User: How can a nanobody grip a surface where greasy side chains lie among acids, arginines and exposed backbone? That is the problem posed by this site on holo-[acyl-carrier protein] synthase.

Target: MADGLQTVKNWILDRHPERDDIAPDLDLIENRLIDSLSFVEFVFLLEQESGTAIQMETLEVESIRTLGAIEQHFFKAPAEVQA

Starting nanobody: EVQLVESGGGVVQPGGSLRLSCAASGFTISDVDMYWYRQAAGIERELIASILIGGYTLYVKSVKGRFTISRDNSENTMYLQMNSLRAEDTGLYYCAKGAEGDTSLAGLSPKYVDYWGQGTLVTVSS

Backbone model:
Amino acid sequence: MADGLQTVKNWILDRHPERDDIAPDLDLIENRLIDSLSFVEFVFLLEQESGTAIQMETLEVESIRTLGAIEQHFFKAPAEVQA
Amino acid sequence: EVQLVESGGGVVQPGGSLRLSCAASGFTISDVDMYWYRQAAGIERELIASILIGGYTLYVKSVKGRFTISRDNSENTMYLQMNSLRAEDTGLYYCAKGAEGDTSLAGLSPKYVDYWGQGTLVTVSS
């Protein structure tokens, strides 16, 4: 797991002490693991850890649905969408 | 009583634009996460976009860059500006409200939506 992805995972876990771990395919939204009140903080963490600029302050919903999606969209390739 | 009243639907050619409105009453629109969903004939309602309590916006891939969600807190109204419309955008468009106190983004899943509007029809036809 990339160090930045682990930091994001840990940030989520720190806010949810009832959980020991998050599987890469666990739906973060369905399991209520992302908070709309702290959403801007979450986005800044993604930018900081991935080196990705999110200039418009808007996101595609599926890019954050799982840790696997976060890894794919933010950590595996610089700014390119896989075909 | 919570009410969500959509308006602004109509018939439009491909490439055209429409602006939908959702007038809310019985709650303060900025206190909850708000959503637009749509439903084509024979398929399930699908999420299009959300505007969160703090004003951050989320979109599905198929509409990102073409649709813009916004709200006017003084008018207690949410909007969907739809540009570059395609035949695939045809459907019934619903306004949806998240539950007060539920800050978990749960309304990105239709089963956790608190209230639905009755919908406004958008037809994109060549």

Expert: It has to cover nonpolar groups without stranding polar ones away from water. Everything said here about structures and binding is computed, not measured. Numbering runs sequentially along each chain, without an antibody scheme. Substitutions are always in the binder, mostly in its loops CDR1 to CDR3, and each step is compared with the current lead, the best design so far.

User: The first step is Y56K. In CDR2, Tyr56 lies against target Phe39, Val43 and Leu59. What happens?

Expert: The variant is predicted to bind much more weakly, and has no reliable placement on the target. A charged lysine is probably a poor replacement for a ring among three nonpolar side chains.

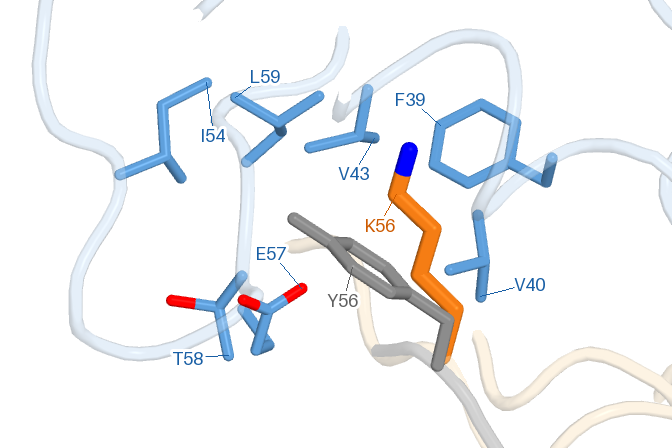
Y56K overlaid on the starting pose, with the old side chain gray, the new one orange and target residues, including Phe39, Val43 and Leu59, blue. Each close-up shows one of several predicted models, with close polar atoms joined by dashes; the description keeps to bonds found in a majority of the models.

User: What about D31S/D33P/Y56F/A106G? Besides Tyr56, this changes Asp31, which has no steady contact, Asp33, which hydrogen-bonds to target Ser36, and Ala106, which grazes target Arg32.

Expert: Predicted binding is greatly reduced, so the start remains the current lead. No dependable complex emerges. Proline may distort CDR1, but its effect cannot be separated from the others.

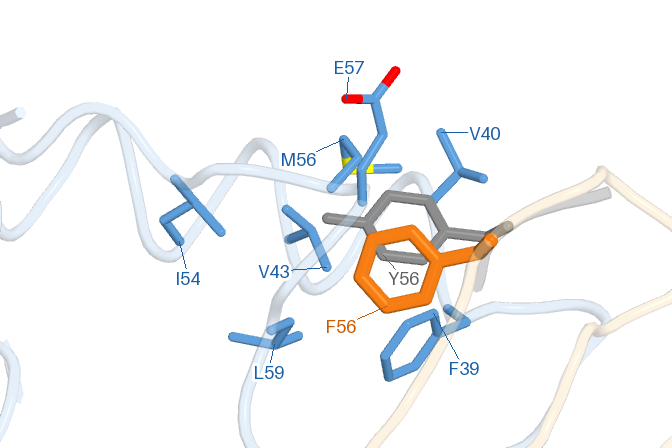
Y56F beside target Phe39, Val43 and Leu59.

User: And T103F? In CDR3, Thr103 hydrogen-bonds to target Asp35, touches Leu37 and bonds through its backbone to Ser36.

Expert: Predicted binding is essentially unchanged, and the substitution is not kept. Phenylalanine loses the Asp35 bond but retains the other contacts, while binder Ile53 gains one with Ser36. The backbone bonds may matter more here than the hydroxyl.

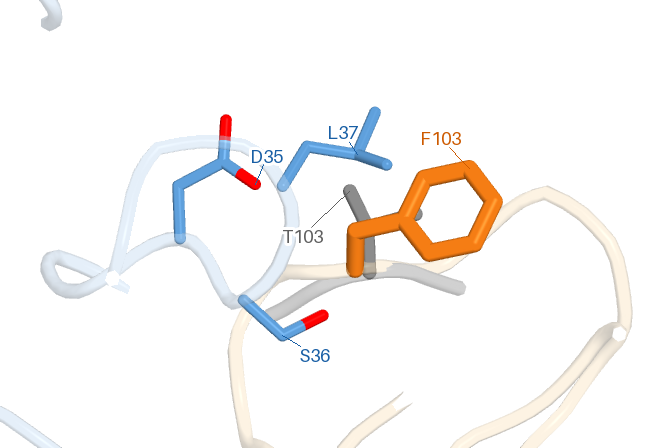
T103F with target Asp35, Ser36 and Leu37.

User: How does D33N/I53L/G54P/S109L fare? Asp33 bonds to target Ser36, Ile53 touches Leu37, Gly54 has no steady partner, and Ser109 hydrogen-bonds to Glu30.

Expert: It is predicted to bind more tightly and becomes the current lead. Leu109 rests against target Ile29, Glu30 and Arg65, Pro54 covers Leu37, and the Leu53 backbone bonds to Ser36, which Asn33 only brushes. Binder Leu58, Tyr59 and Lys64 gain contacts with target Glu57, while Leu52 and Tyr56 leave target Phe39. Added nonpolar contact and a stiffer CDR2 may help, though no single substitution can take the credit.

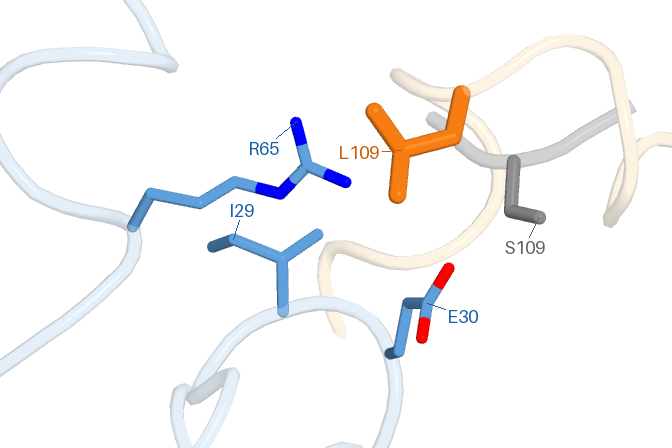
S109L among target Ile29, Glu30 and Arg65.

User: Next is L105H. Leu105 nestles among target Ile29, Ile34, Ser36 and Phe39, and its backbone pairs with that of Ile34.

Expert: Predicted affinity is far lower, with no trustworthy pose. This largely hydrophobic pocket probably accommodates a flat, polar imidazole poorly.

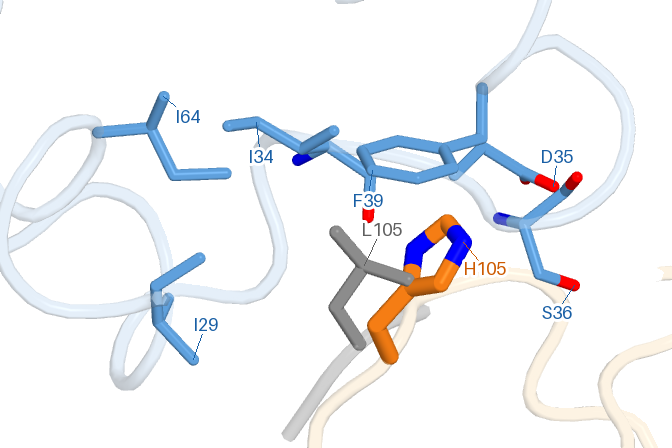
L105H overlaid on the lead's pose, near target Ile29, Ile34 and Phe39.

User: What does L52Y/A106W/L108I/L109A do? Leu52 skims target Ser36, Ala106 touches Arg32, Leu108 meets Val61, and Leu109 covers Ile29, Glu30 and Arg65.

Expert: It is predicted to diminish binding. The binder shifts, with Tyr52 against Ser36 and Trp106 now on Val61, while Ile108 and Ala109 make no steady contact. The tryptophan may not make up for what the two CDR3 leucines provide.

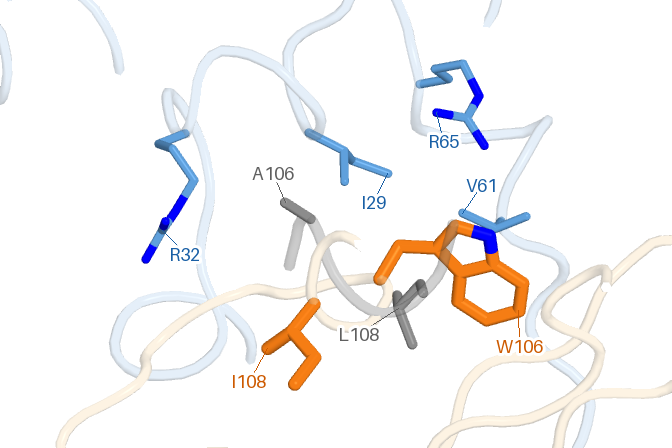
A106W and L108I with target Ile29, Arg32, Val61 and Arg65.

User: And P54Y, where the proline sits on target Leu37?

Expert: Predicted binding is reduced. Tyrosine still reaches Leu37, but the backbone hydrogen bonds from binder Leu53 to target Ser36 and from binder Tyr59 to target Glu57 disappear. Proline may hold CDR2 in a shape that supports them.

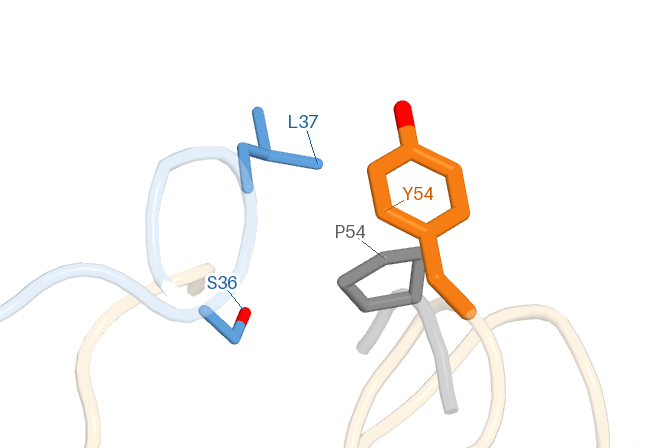
P54Y near target Ser36 and Leu37, with the old binder overlaid on the new pose.

User: Consider L105V/L108K/L109Y/Y112F. The leucines contact the target's Phe39 pocket, Val61 and the Ile29 patch respectively, and Tyr112 leans on Glu30.

Expert: This variant is predicted to bind far more weakly and cannot be placed with confidence. Shrinking one leucine, charging another and enlarging the third plausibly spoils the nonpolar face of CDR3.

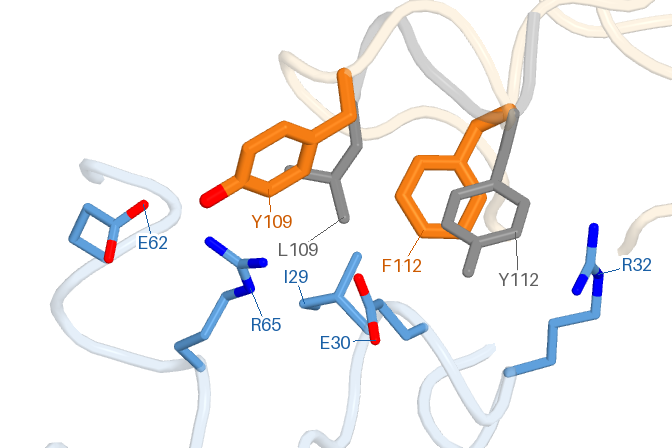
L109Y and Y112F overlaid on the lead's pose, near target Ile29, Glu30 and Arg65.

User: Leu52 makes only glancing contact with target Ser36. What comes of L52V?

Expert: Predicted affinity is lower. Valine settles against Ser36, but binder Lys64 loses its salt bridge to target Glu57, and Leu105 loses touch with target Ile29. Leu52 may therefore act indirectly, by positioning other binder residues.

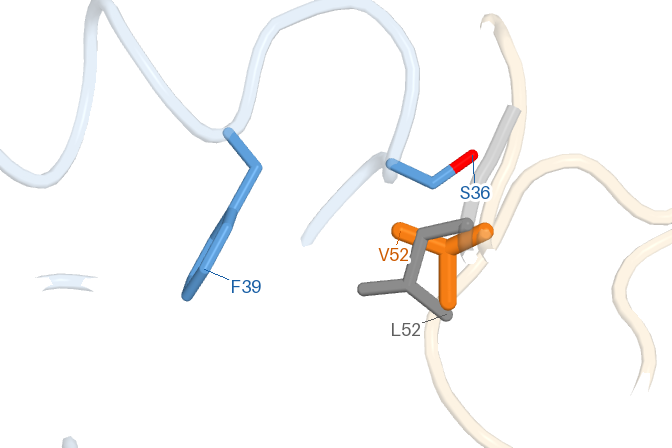
L52V beside target Ser36 and Phe39.

User: How about L52R/P54V/S104Q/L105F? Leu52 is near target Ser36, Pro54 on Leu37, Ser104 against Arg32, and Leu105 in its pocket.

Expert: Predicted binding is sharply reduced, leaving no credible complex to inspect. Phenylalanine might crowd the pocket, and arginine might bury a charge, but neither is tested alone.

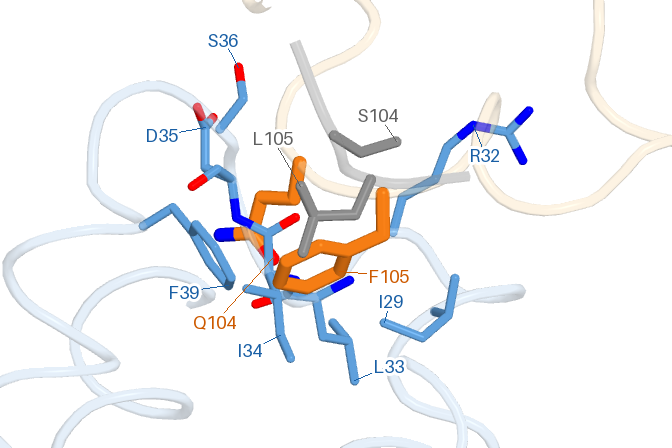
L105F and S104Q overlaid on the lead's pose, near target Arg32, Ile34 and Phe39.

User: Then I29L/P54V/Y56F/T103D? The binder's own Ile29 has no steady contact. Pro54 touches target Leu37, Tyr56 now lies on Val40 and Met56, and Thr103 bonds to Asp35 and Ser36.

Expert: Predicted affinity is much lower. Asp103 keeps the backbone bonds but puts a negative charge beside target Asp35. Val54 hardly reaches Leu37, Phe56 retains the tyrosine's contacts, and Leu29 stays out of the interface. Charge repulsion and a looser hold on Leu37 are both plausible causes.

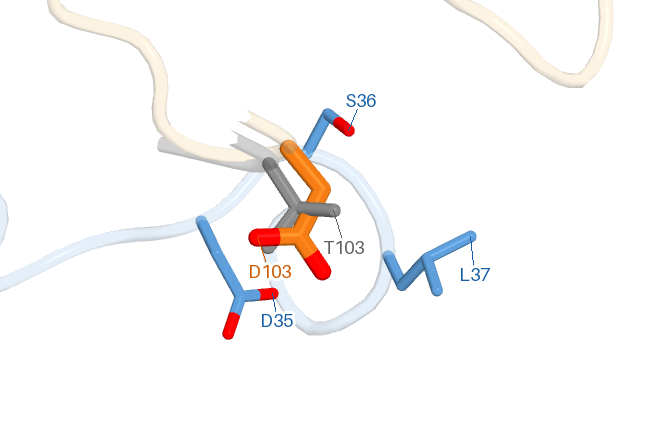
T103D with target Asp35, Ser36 and Leu37.

User: What of L53I/L58I/S104I/Y112F? Leu53 bonds through its backbone to target Ser36, Leu58 touches Phe39 and Glu57, Ser104 meets Arg32, and Tyr112 meets Glu30.

Expert: Together they are predicted to diminish binding greatly, and no clear pose results. Isoleucine branches close to the backbone, so introducing three could strain the loops.

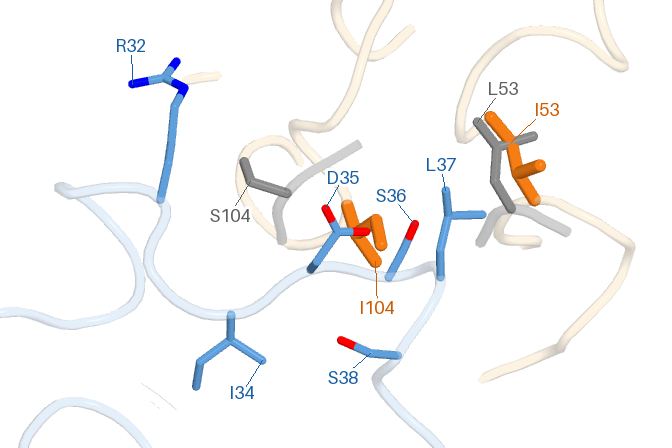
S104I and L53I overlaid on the lead's pose, near target Arg32, Ser36 and Leu37.

User: And P54Y/D102T/T103V/Y112K? Asp102 forms a salt bridge with target Arg32, while Pro54, Thr103 and Tyr112 engage target Leu37, Asp35 and Glu30.

Expert: The variant is predicted to bind much more weakly, with its placement uncertain. P54Y is already unfavorable alone, and removing the charge at 102 and the hydroxyl at 103 may add to the cost.

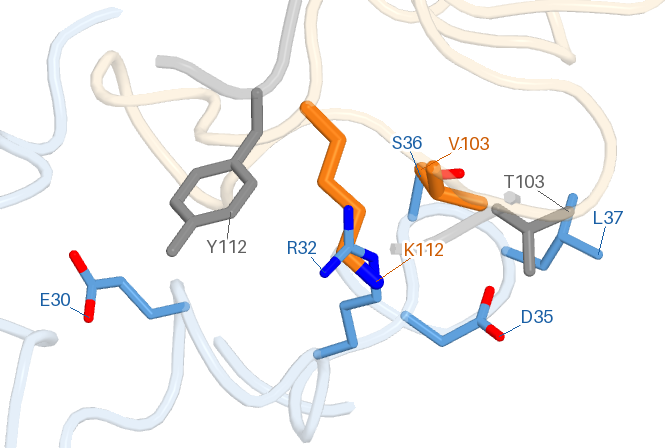
T103V and Y112K overlaid on the lead's pose, near target Glu30, Asp35 and Leu37.

User: Now L53V/Y59F/L109D/Y112R. The backbones of Leu53 and Tyr59 bond to target Ser36 and Glu57, and both Leu109 and Tyr112 touch target Glu30.

Expert: Predicted binding is strongly reduced. Without a reliable structure the cause is unclear, though Asp109 would bring an acid to the spot beside target Ile29 and Glu30.

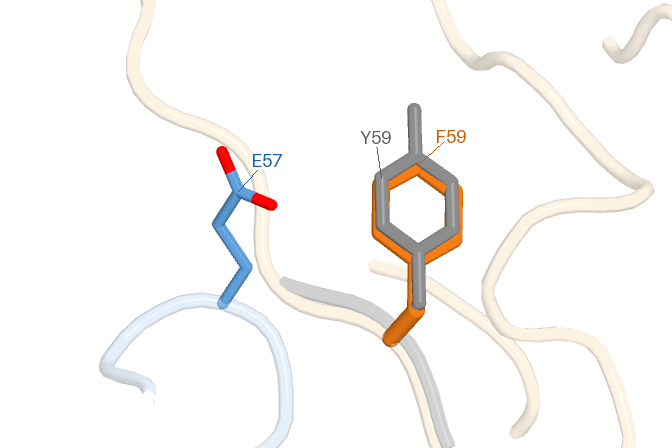
Y59F overlaid on the lead's pose, beside target Glu57.

User: What happens with P54D/Y59K/S104N/Y112E? The original residues contact target Leu37, Glu57, Arg32 and Glu30, in that order.

Expert: Predicted affinity is far lower, and the binder finds no convincing position. The new acids may be mismatched, since one would face a hydrophobic leucine and the other a glutamate.

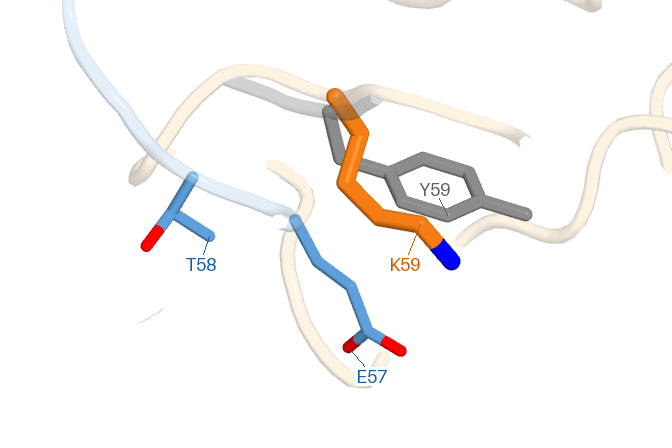
Y59K overlaid on the lead's pose, near target Glu57 and Thr58.

User: And Y56F/T103D/S104F/L109S? Tyr56 covers target Val40 and Met56, Thr103 bonds to Asp35 and Ser36, Ser104 touches Arg32, and Leu109 lies on the Ile29 patch.

Expert: This set is predicted to diminish binding severely, and its contacts cannot be read reliably. An acid near Asp35 and the loss of the leucine's nonpolar surface could both contribute.

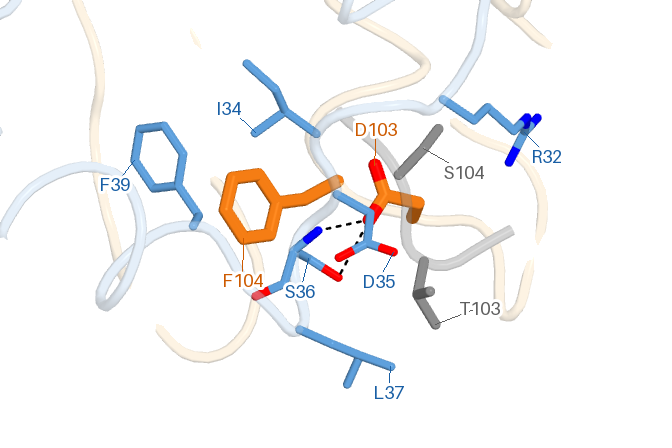
T103D and S104F with target Arg32, Asp35 and Ser36.

User: What does D102E do to the design, given the salt bridge from Asp102 to target Arg32?

Expert: It is predicted to bind more weakly. Glutamate keeps the bridge, and both it and binder Tyr112 gain contact with Arg32, so the contacts do not explain the loss.

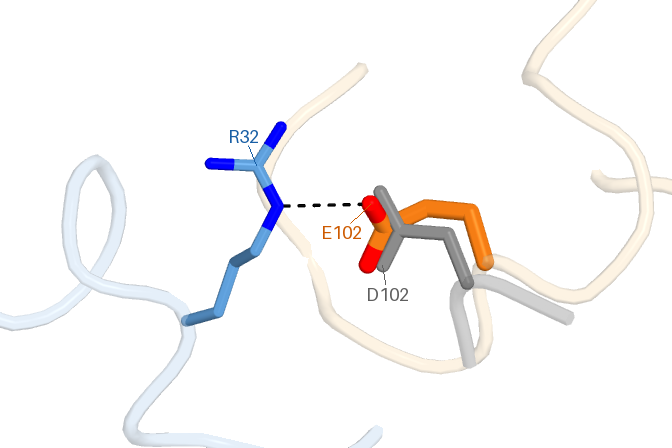
D102E beside target Arg32.

User: How does L52F/L53N/L58H/S104I fare? Leu52 and Leu53 sit by target Ser36, Leu58 touches Phe39 and Glu57, and Ser104 touches Arg32.

Expert: Predicted binding is greatly reduced, so the design from step four remains the current lead. No pose is dependable, but a polar histidine against Phe39 is one possible liability.

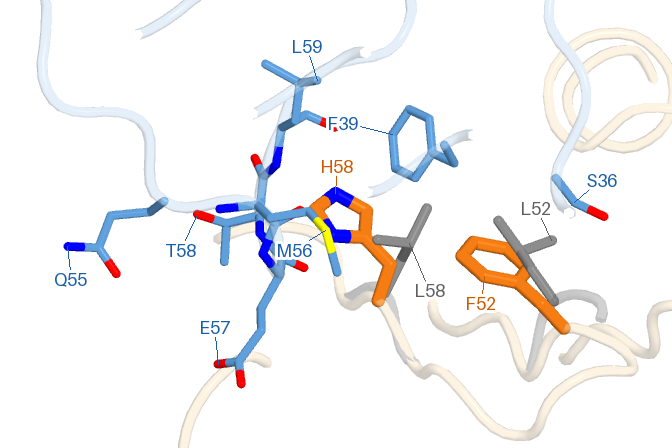
L58H and L52F overlaid on the lead's pose, near target Ser36, Phe39 and Glu57.

User: And G98S? Gly98, in CDR3, has no steady contact with the target.

Expert: Predicted binding is improved, and this becomes the current lead. Ser98 has no steady target contact either, so the interface offers no direct explanation. Serine is less flexible than glycine and may steady the loop.

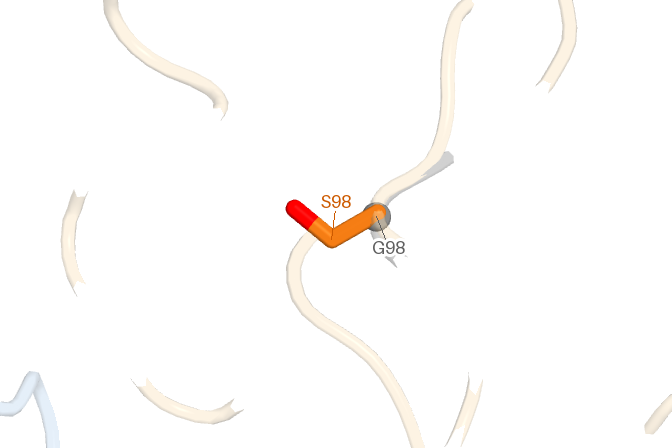
G98S, with no target residue close enough to be drawn.

User: Which design comes out best overall?

Expert: The one carrying D33N/I53L/G54P/G98S/S109L. It is predicted to bind much more tightly than the start, with moderate confidence in the modelled interface.

Final nanobody: EVQLVESGGGVVQPGGSLRLSCAASGFTISDVNMYWYRQAAGIERELIASILLPGYTLYVKSVKGRFTISRDNSENTMYLQMNSLRAEDTGLYYCAKSAEGDTSLAGLLPKYVDYWGQGTLVTVSS

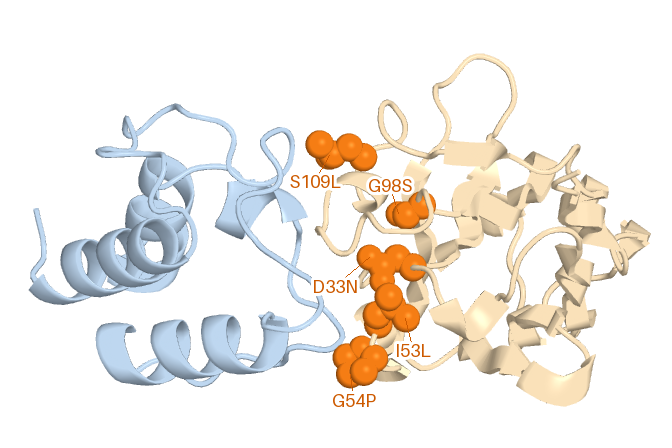
The final complex, with the target pale blue, the binder pale orange and the side chains that differ from the start as orange spheres.

User: So what does this target want from a binder?

Expert: The predictions favor a CDR3 with a nonpolar face and polar partners around it. Leu105 fills the pocket formed by target Ile29, Ile34 and Phe39, Leu108 covers Val61, and Leu109 spans Ile29, Glu30 and Arg65. Binder Asp102 pairs with target Arg32, where it is preferred to glutamate, and binder Lys111 and Tyr112 engage target Glu30. Position 103 holds target Ser36 through its backbone and accepts threonine or phenylalanine.

In CDR2, they favor proline at 54 against target Leu37, tyrosine at 56 and leucine at 58 over target Phe39 and Met56, and backbone pairing from Tyr59 to target Glu57, which also forms a salt bridge with framework Lys64. Leucine at 52 and serine at 98 are preferred despite little or no direct contact.

The clearest things to avoid are lysine at 56 and histidine at 105, both polar groups in nonpolar surroundings. Acids facing target Asp35 or Glu30 also look unfavorable, although that evidence comes only from combined substitutions.